Scientist: The target is a YhgA-like transposase from Enterobacterales, with this sequence: MKNYQSDILYSVSTTKGSGYIYVLIEHQSTPDKLMAWRLMRYSMSAMHKHLEAGHKQLPLVFPILFYCGEQSPHPYSTNWLDCFHDRKLAERIYTNPFKLADVTTLEDGEIMRHKRMALLTLIQKHIRRRDMTELFDEIVTLLSYNYYTDNQVITLFNYLIQEGNAQKPMEFITEIAKQSEKHEGALMTIAQQIEEIGIQKGMQQGKAEGRQEGKLEAQLEIAKQMLITGMDRQSVMKFTGLTDTEMSNLFKD

The starting minibinder is: MDEFHRALEKALAKRGINASPRYVGRVGRLEAYHIDVDIVPEQYLEYLQIFTDVFARWLRRELARQ

Predicted complex (target, then binder):
Amino acid sequence: MKNYQSDILYSVSTTKGSGYIYVLIEHQSTPDKLMAWRLMRYSMSAMHKHLEAGHKQLPLVFPILFYCGEQSPHPYSTNWLDCFHDRKLAERIYTNPFKLADVTTLEDGEIMRHKRMALLTLIQKHIRRRDMTELFDEIVTLLSYNYYTDNQVITLFNYLIQEGNAQKPMEFITEIAKQSEKHEGALMTIAQQIEEIGIQKGMQQGKAEGRQEGKLEAQLEIAKQMLITGMDRQSVMKFTGLTDTEMSNLFKD
Amino acid sequence: MDEFHRALEKALAKRGINASPRYVGRVGRLEAYHIDVDIVPEQYLEYLQIFTDVFARWLRRELARQ
Repeated sequence: MKNYQSDILYSVSTTKGSGYIYVLIEHQSTPDKLMAWRLMRYSMSAMHKHLEAGHKQLPLVFPILFYCGEQSPHPYSTNWLDCFHDRKLAERIYTNPFKLADVTTLEDGEIMRHKRMALLTLIQKHIRRRDMTELFDEIVTLLSYNYYTDNQVITLFNYLIQEGNAQKPMEFITEIAKQSEKHEGALMTIAQQIEEIGIQKGMQQGKAEGRQEGKLEAQLEIAKQMLITGMDRQSVMKFTGLTDTEMSNLFKD
Repeated sequence: MDEFHRALEKALAKRGINASPRYVGRVGRLEAYHIDVDIVPEQYLEYLQIFTDVFARWLRRELARQ
């Protein structure tokens, strides 16, 4: 009938500092599968309140569950990492330093020296701010290295044409192809596809539904290739507009 | 809670540990207390074990009264 839960916070002062004990009493209740997460959340809330009170460092918080519930013994893990579907990946994410991509210290020259990710990083930095034809020399230089397959080049340039600010994409791609021996064939194939799309647009008076589905299918394939080339998940989501669910389903089959 | 705090002080005193609990107040559903305790970091696990044992014993008695 009643769900009895009581929370008690002890602030503890010792000879060398302060901390907290968070007491949760669970009485006459159905056990909570996510209890370990709840106690972690409450501990972090106490840490936050401690900082808000003007302290400069995080306190230790010792959570304790006094379980007097309906099922005996308590049926769930006391480790919050076991609340994740993939405990091992969660452990790698949450018990190690977070990933820092510090773009404030990267210059375009440093971006160019990064191996397989350099072309995509350069495109990402500039795609919404500059005409991509202004980066012609950098793109040609990156393509002159042997870091990319033809398929990776096709994927990246299709993304650039769909999302970027190239004013004359046929001329841009044709000029890059002339300067890029290794990928010339792939780039000319893209140029031919742009020309064919222009012809088909003149004949097509628009099933918006089919175009929308084709756009999603292309975005999914681009996202797959970005992940294969080593791009991180969050950047791929930002560039493609895909949801977490769509990202999780990319390689399902 | 007064019974628990008295029992806690007594149990800690047997180990040479002085504790001064006091009520701070209530924030929403959360009851808040403060304990001054004269331990060093090496005694934290011992303190927590005593705290837990005394609390569990007190809680069993409280639930039996209800």

Every structure and outcome here reflects a computed prediction of the interface, not a laboratory measurement.

Does F55E make it a worse binder than the starting design, our reference?

Colleague: Yes, it is predicted to bind far worse. Phe55, on the binder's second helix, rests against the target's Ile8, Val23, Ile25 and Phe66. With glutamate there, no reliable bound arrangement emerges, probably because burying a charge in that hydrophobic patch is costly. Phe55 stays.

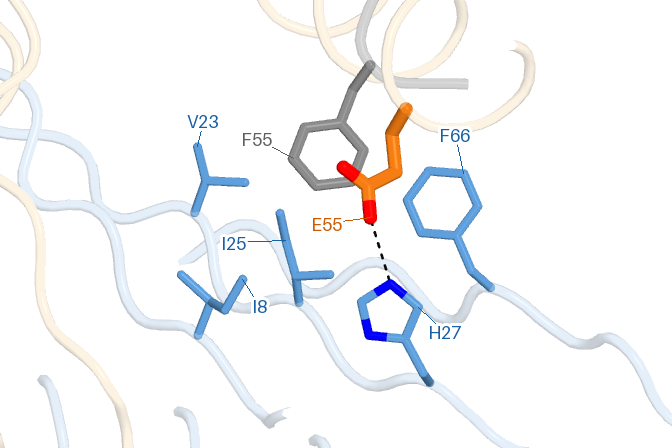
F55E beside target Ile8, Val23, Ile25, His27 and Phe66, with the old side chain gray, the new one orange and target residues blue. In every panel, a dashed line is a polar contact in that particular model; the text goes by what most predictions agree on, which may be fewer bonds.

Scientist: What is your verdict on I35F: a help, a hindrance, or neither?

Colleague: A predicted hindrance, so it is dropped. Ile35, in the binder's second strand, touches target Tyr10 and pairs its backbone with target Ser11 and Ser13. Phenylalanine does the same, so these contacts don't explain the decline. Elsewhere, binder Leu30 loses target Ile8 and binder Glu31 loses its backbone bond to target Asp7, so the larger ring may shift the strand.

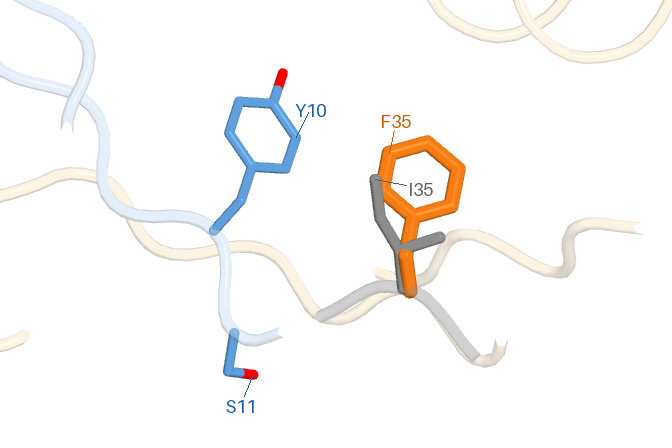
I35F with target Tyr10 and Ser11.

Scientist: How does the H5N+Y44M variant stack up against the reference?

Colleague: Behind it in predicted binding. On the binder's first helix, Asn5 keeps the histidine's hydrogen bond to target Tyr10 but loses its packing there. On the second helix, Tyr44 only grazes target Leu60, whereas Met44 lies against target Phe62. Despite that new contact the pair is set aside, and either replacement could be responsible.

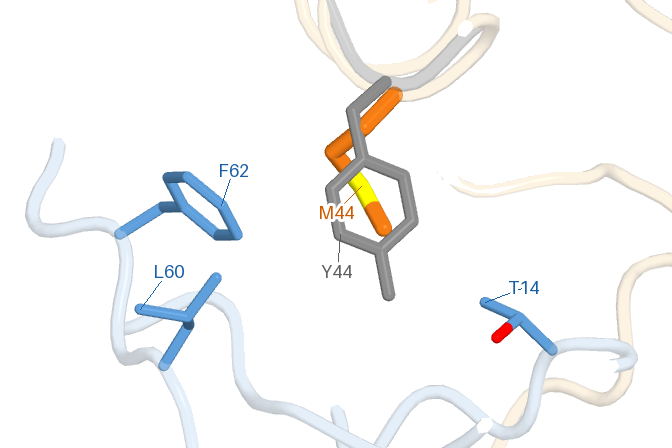
Y44M with target Thr14, Leu60 and Phe62.

Scientist: Will the target be bound less tightly after R29T?

Colleague: No, about equally tightly, as modelled. Arg29, in a binder loop, forms a salt bridge with target Asp7, which threonine hardly reaches. The bridge seems to add little, perhaps because water competes for both charges. The reference is unchanged.

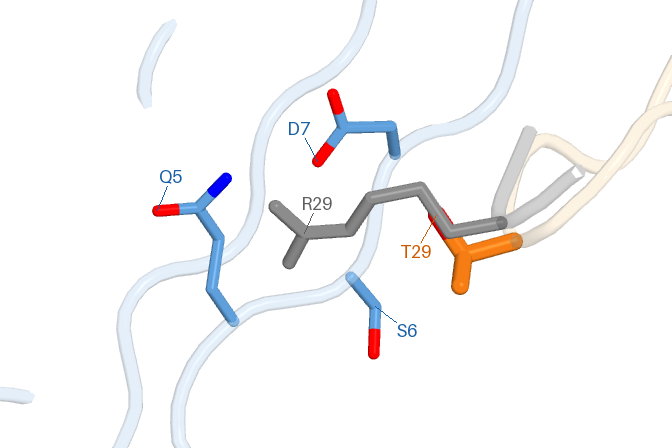
R29T with target Gln5, Ser6 and Asp7.

Scientist: Would H5N+L59D bind any differently from the reference?

Colleague: Yes, far more weakly by prediction, and neither replacement is kept. Binder Asn5 again retains only the hydrogen bond to target Tyr10. Leu59, on the binder's second helix, covers target Ile25 and Phe66; aspartate trades that for a hydrogen bond to target His27, and binder Leu63 loses target Cys68. A charge beside the hydrophobic patch is a plausible cause, though L59D is not seen alone.

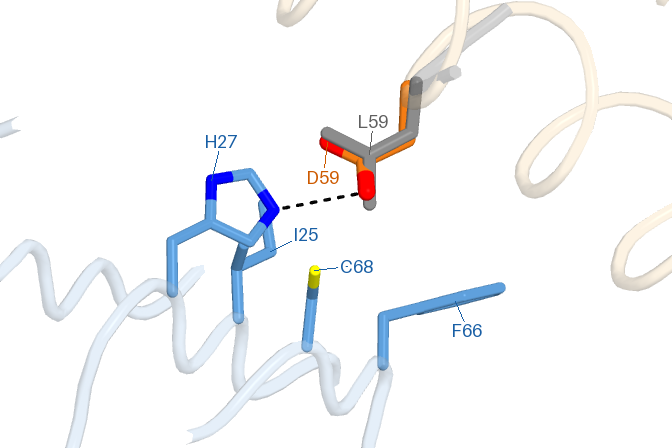
L59D with target Ile25, His27, Phe66 and Cys68.

Scientist: Is the binder worse after H5V+A56E?

Colleague: Yes, predicted binding is far worse, so the reference stands. Binder His5 normally hydrogen-bonds to target Tyr10, and Ala56, on the binder's second helix, sits against target Phe66. The variant cannot be placed on the target with any certainty. Valine cannot make that hydrogen bond, and glutamate brings bulk and charge to an aromatic surface, so either or both may be to blame.

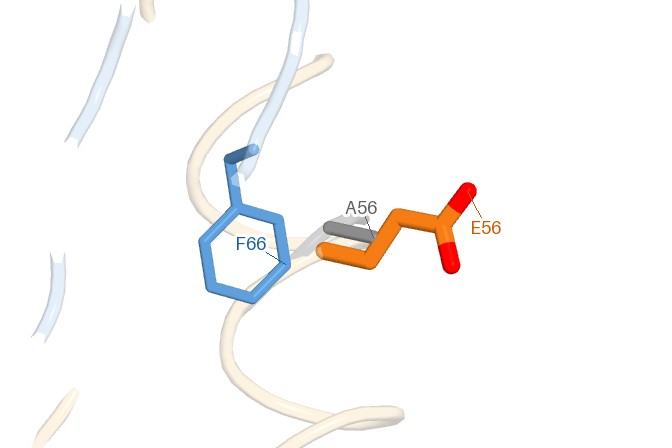
A56E with target Phe66.

Scientist: Is F4S a help, a hindrance, or neither?

Colleague: Neither, really, in the prediction. Phe4, on the binder's first helix, only brushes target Tyr10, and serine makes no lasting contact. There is apparently little to lose here. The reference keeps Phe4.

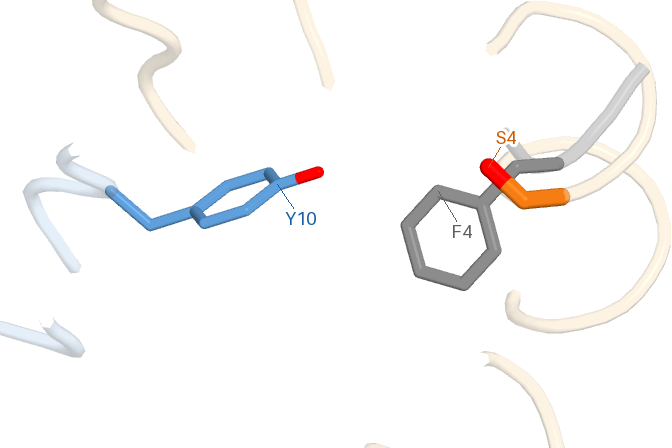
F4S with target Tyr10.

Scientist: How does F55L compare with the reference on binding?

Colleague: It is predicted to fall behind, and is not adopted. Binder Leu55 still meets target Val23 but loses the ring's contacts with Ile8, Ile25 and Phe66. Binder Thr52 and Ala56 also come away from target Phe66. Being hydrophobic seems insufficient, as spanning this patch probably takes a broad ring.

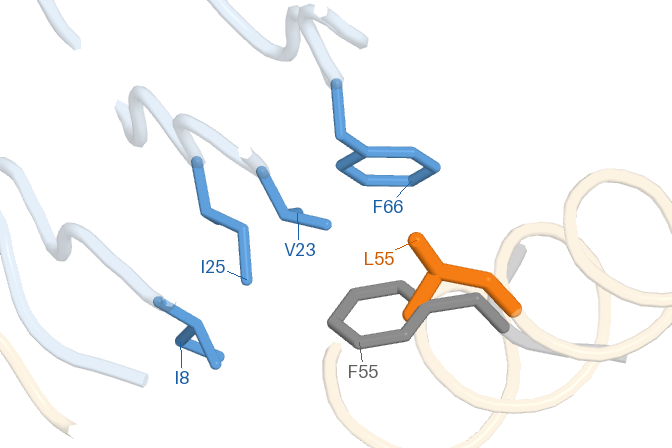
F55L with target Ile8, Val23, Ile25 and Phe66.

Scientist: Will the target be held less tightly after V27E?

Colleague: No, more tightly, according to the prediction. Val27, in the binder's first strand, has no consistent contact with the target, while glutamate forms a salt bridge with Lys49 on a target helix. That charge pair likely explains the gain, even though binder Tyr33 loses a hydrogen bond to target Ser11. This variant becomes the reference.

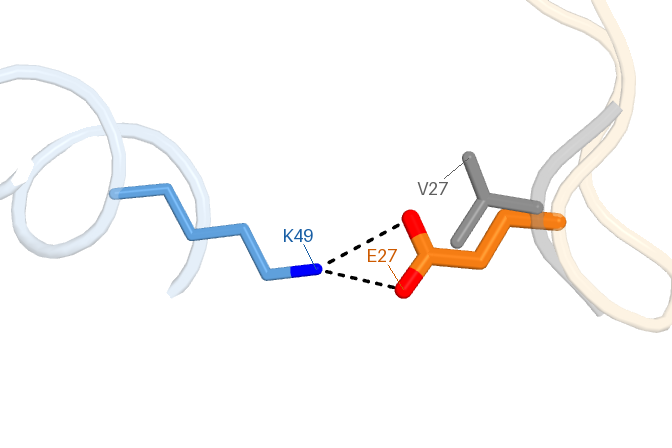
V27E with target Lys49.

Scientist: Would adding A32N+Y47F change binding relative to that new reference?

Colleague: Yes, it is expected to bind more strongly. Position 32, in the binder's second strand, only skims target Leu9 either way. On the binder's second helix, the reference's Tyr47 touches target Ile21, while Phe47 also reaches Val12, recovering a contact the starting design has. Binder Tyr33 regains its bond to target Ser11 too. Shedding the hydroxyl may suit this nonpolar spot, but the credit cannot be divided. Both replacements join V27E in the reference.

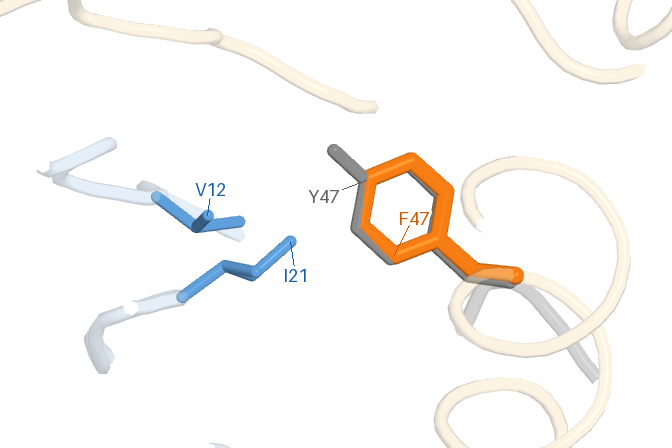
Y47F with target Val12 and Ile21.

Scientist: Is N32H+D38E a worse binder than this reference?

Colleague: No, its computed binding is about the same. Unlike asparagine, binder His32 settles against target Leu9 and hydrogen-bonds to target Ser11. Binder loop position 38 scarcely meets target Thr15 with either acid, and binder Glu31 loses its packing with target Ile8. The added contacts bring no evident net benefit, so the reference remains.

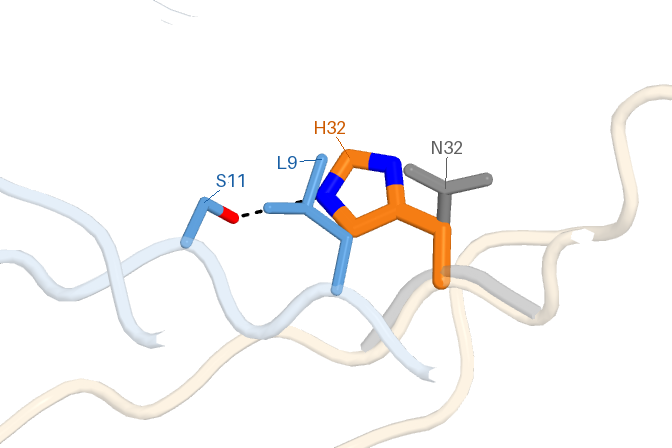
N32H with target Leu9 and Ser11.

Scientist: And your verdict on D2A: help, hindrance, or neither?

Colleague: Neither, as predicted binding goes. At this position on the binder's first helix, neither aspartate nor alanine engages the target steadily, which presumably explains the indifference. Asp2 stays.

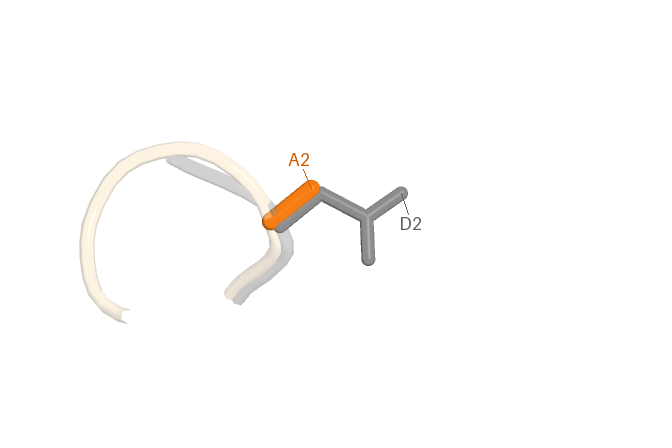
D2A, with no target residue near enough to draw.

Scientist: Where does F51Y+L59N stand against the reference?

Colleague: Behind it in modelled binding, so both are discarded. On the binder's second helix, Tyr51 preserves the phenylalanine's contacts with target Tyr10, Ile21, Val23 and Ile64. Binder Asn59, however, hardly reaches target Ile25 and Phe66, where leucine fits closely. Lost hydrophobic packing would also fit the variant containing L59D, although burying the new hydroxyl could contribute here.

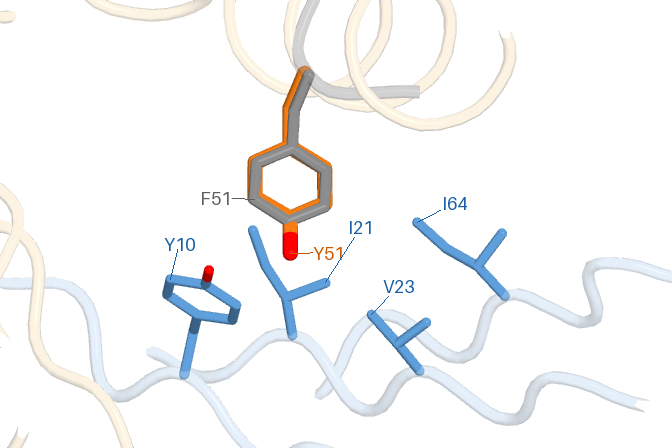
F51Y with target Tyr10, Ile21, Val23 and Ile64.

Scientist: Will N32L loosen the hold on the target?

Colleague: No, the predicted hold is about as tight. Binder Leu32 makes proper contact with target Leu9, which asparagine only grazes. As in the histidine variant, closer packing here yields no clear gain, suggesting a tolerant position. The reference keeps Asn32.

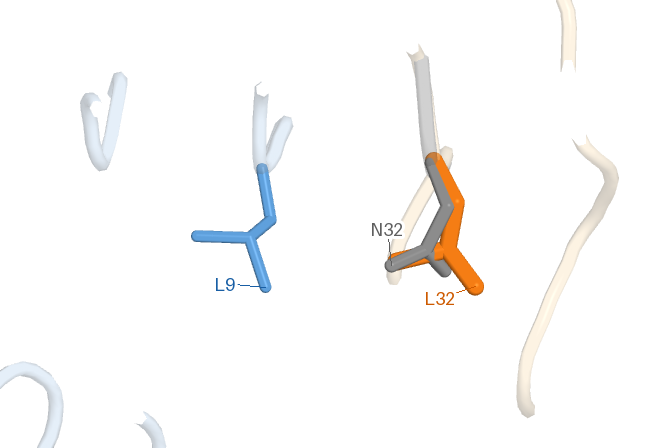
N32L with target Leu9.

Scientist: Would H34P+D38T bind any differently?

Colleague: Yes, far more weakly in the prediction, so it is not carried forward. His34, in the binder's second strand, lies against target Ser11 and hydrogen-bonds to it and to Ser13. Proline keeps only a faint touch on Ser11, while binder position 38 stays marginal at target Thr15. Farther off, binder His5 loses its bond to target Tyr10, and binder Glu27 its bridge to target Lys49. Proline lacks histidine's polar groups and tends to distort strands, making it the likelier cause, though it is not isolated.

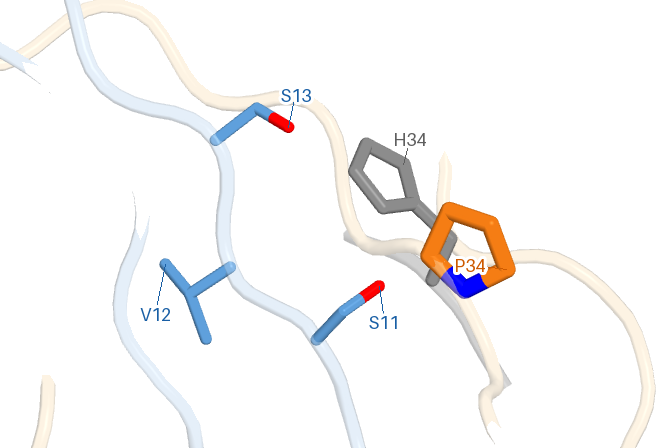
H34P with target Ser11, Val12 and Ser13.

Scientist: Is the binder worse after L48I?

Colleague: No, it is expected to bind about the same. On the binder's second helix, both leucine and isoleucine rest on target Ile21 and Phe62, so this spot seems to accept either branching pattern. Leu48 stays.

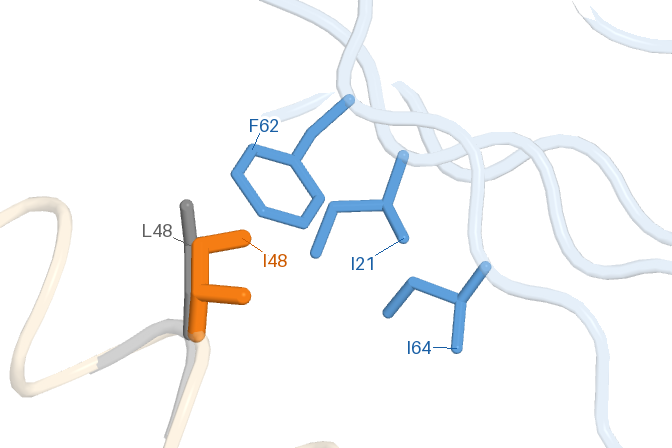
L48I with target Ile21, Phe62 and Ile64.

Scientist: Which design comes out best overall?

Colleague: The one carrying V27E+A32N+Y47F, which has a confidently modelled interface and is predicted to bind far better than the start. Its sequence is: MDEFHRALEKALAKRGINASPRYVGREGRLENYHIDVDIVPEQYLEFLQIFTDVFARWLRRELARQ

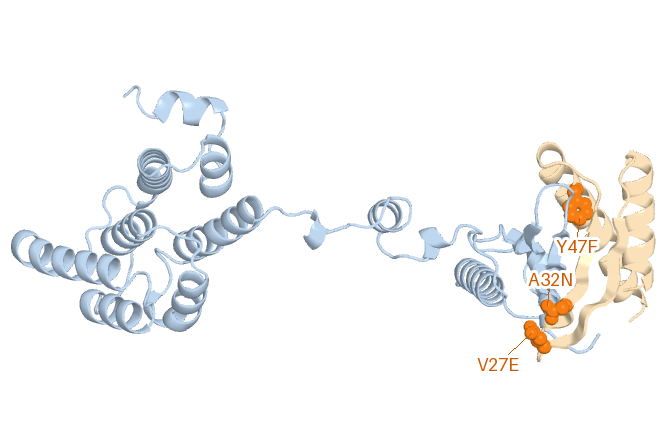
The whole final complex, with the target pale blue, the binder pale orange and the side chains of V27E+A32N+Y47F as orange spheres.

Scientist: What does this target want from a binder?

Colleague: The predictions favor a paired strand alongside a hydrophobic helix. The backbones of binder Glu31, Tyr33, Ile35, Val37 and Ile39 pair with the target from Asp7 to Thr15. Along that stretch, the preferred binder has His34 hydrogen-bonding to the target's serines, and isoleucine rather than phenylalanine at 35.

On the binder's second helix, they favor phenylalanine at 47, 51 and 55, leucine or isoleucine at 48, a small Ala56 and a nonpolar Leu59, together covering the target surface around Ile21, Val23, Ile25 and Phe66. They also favor glutamate at binder position 27, facing target Lys49. Binder His5 against target Tyr10 looks worth keeping, though the evidence for it, as for positions 34, 47, 51, 56 and 59, comes from paired replacements. Binder positions 2, 4, 29 and 32 appear tolerant.

The changes to avoid, by these predictions, are charged or polar side chains on the helix's contact face, a smaller side chain at 55, and proline in the pairing strand.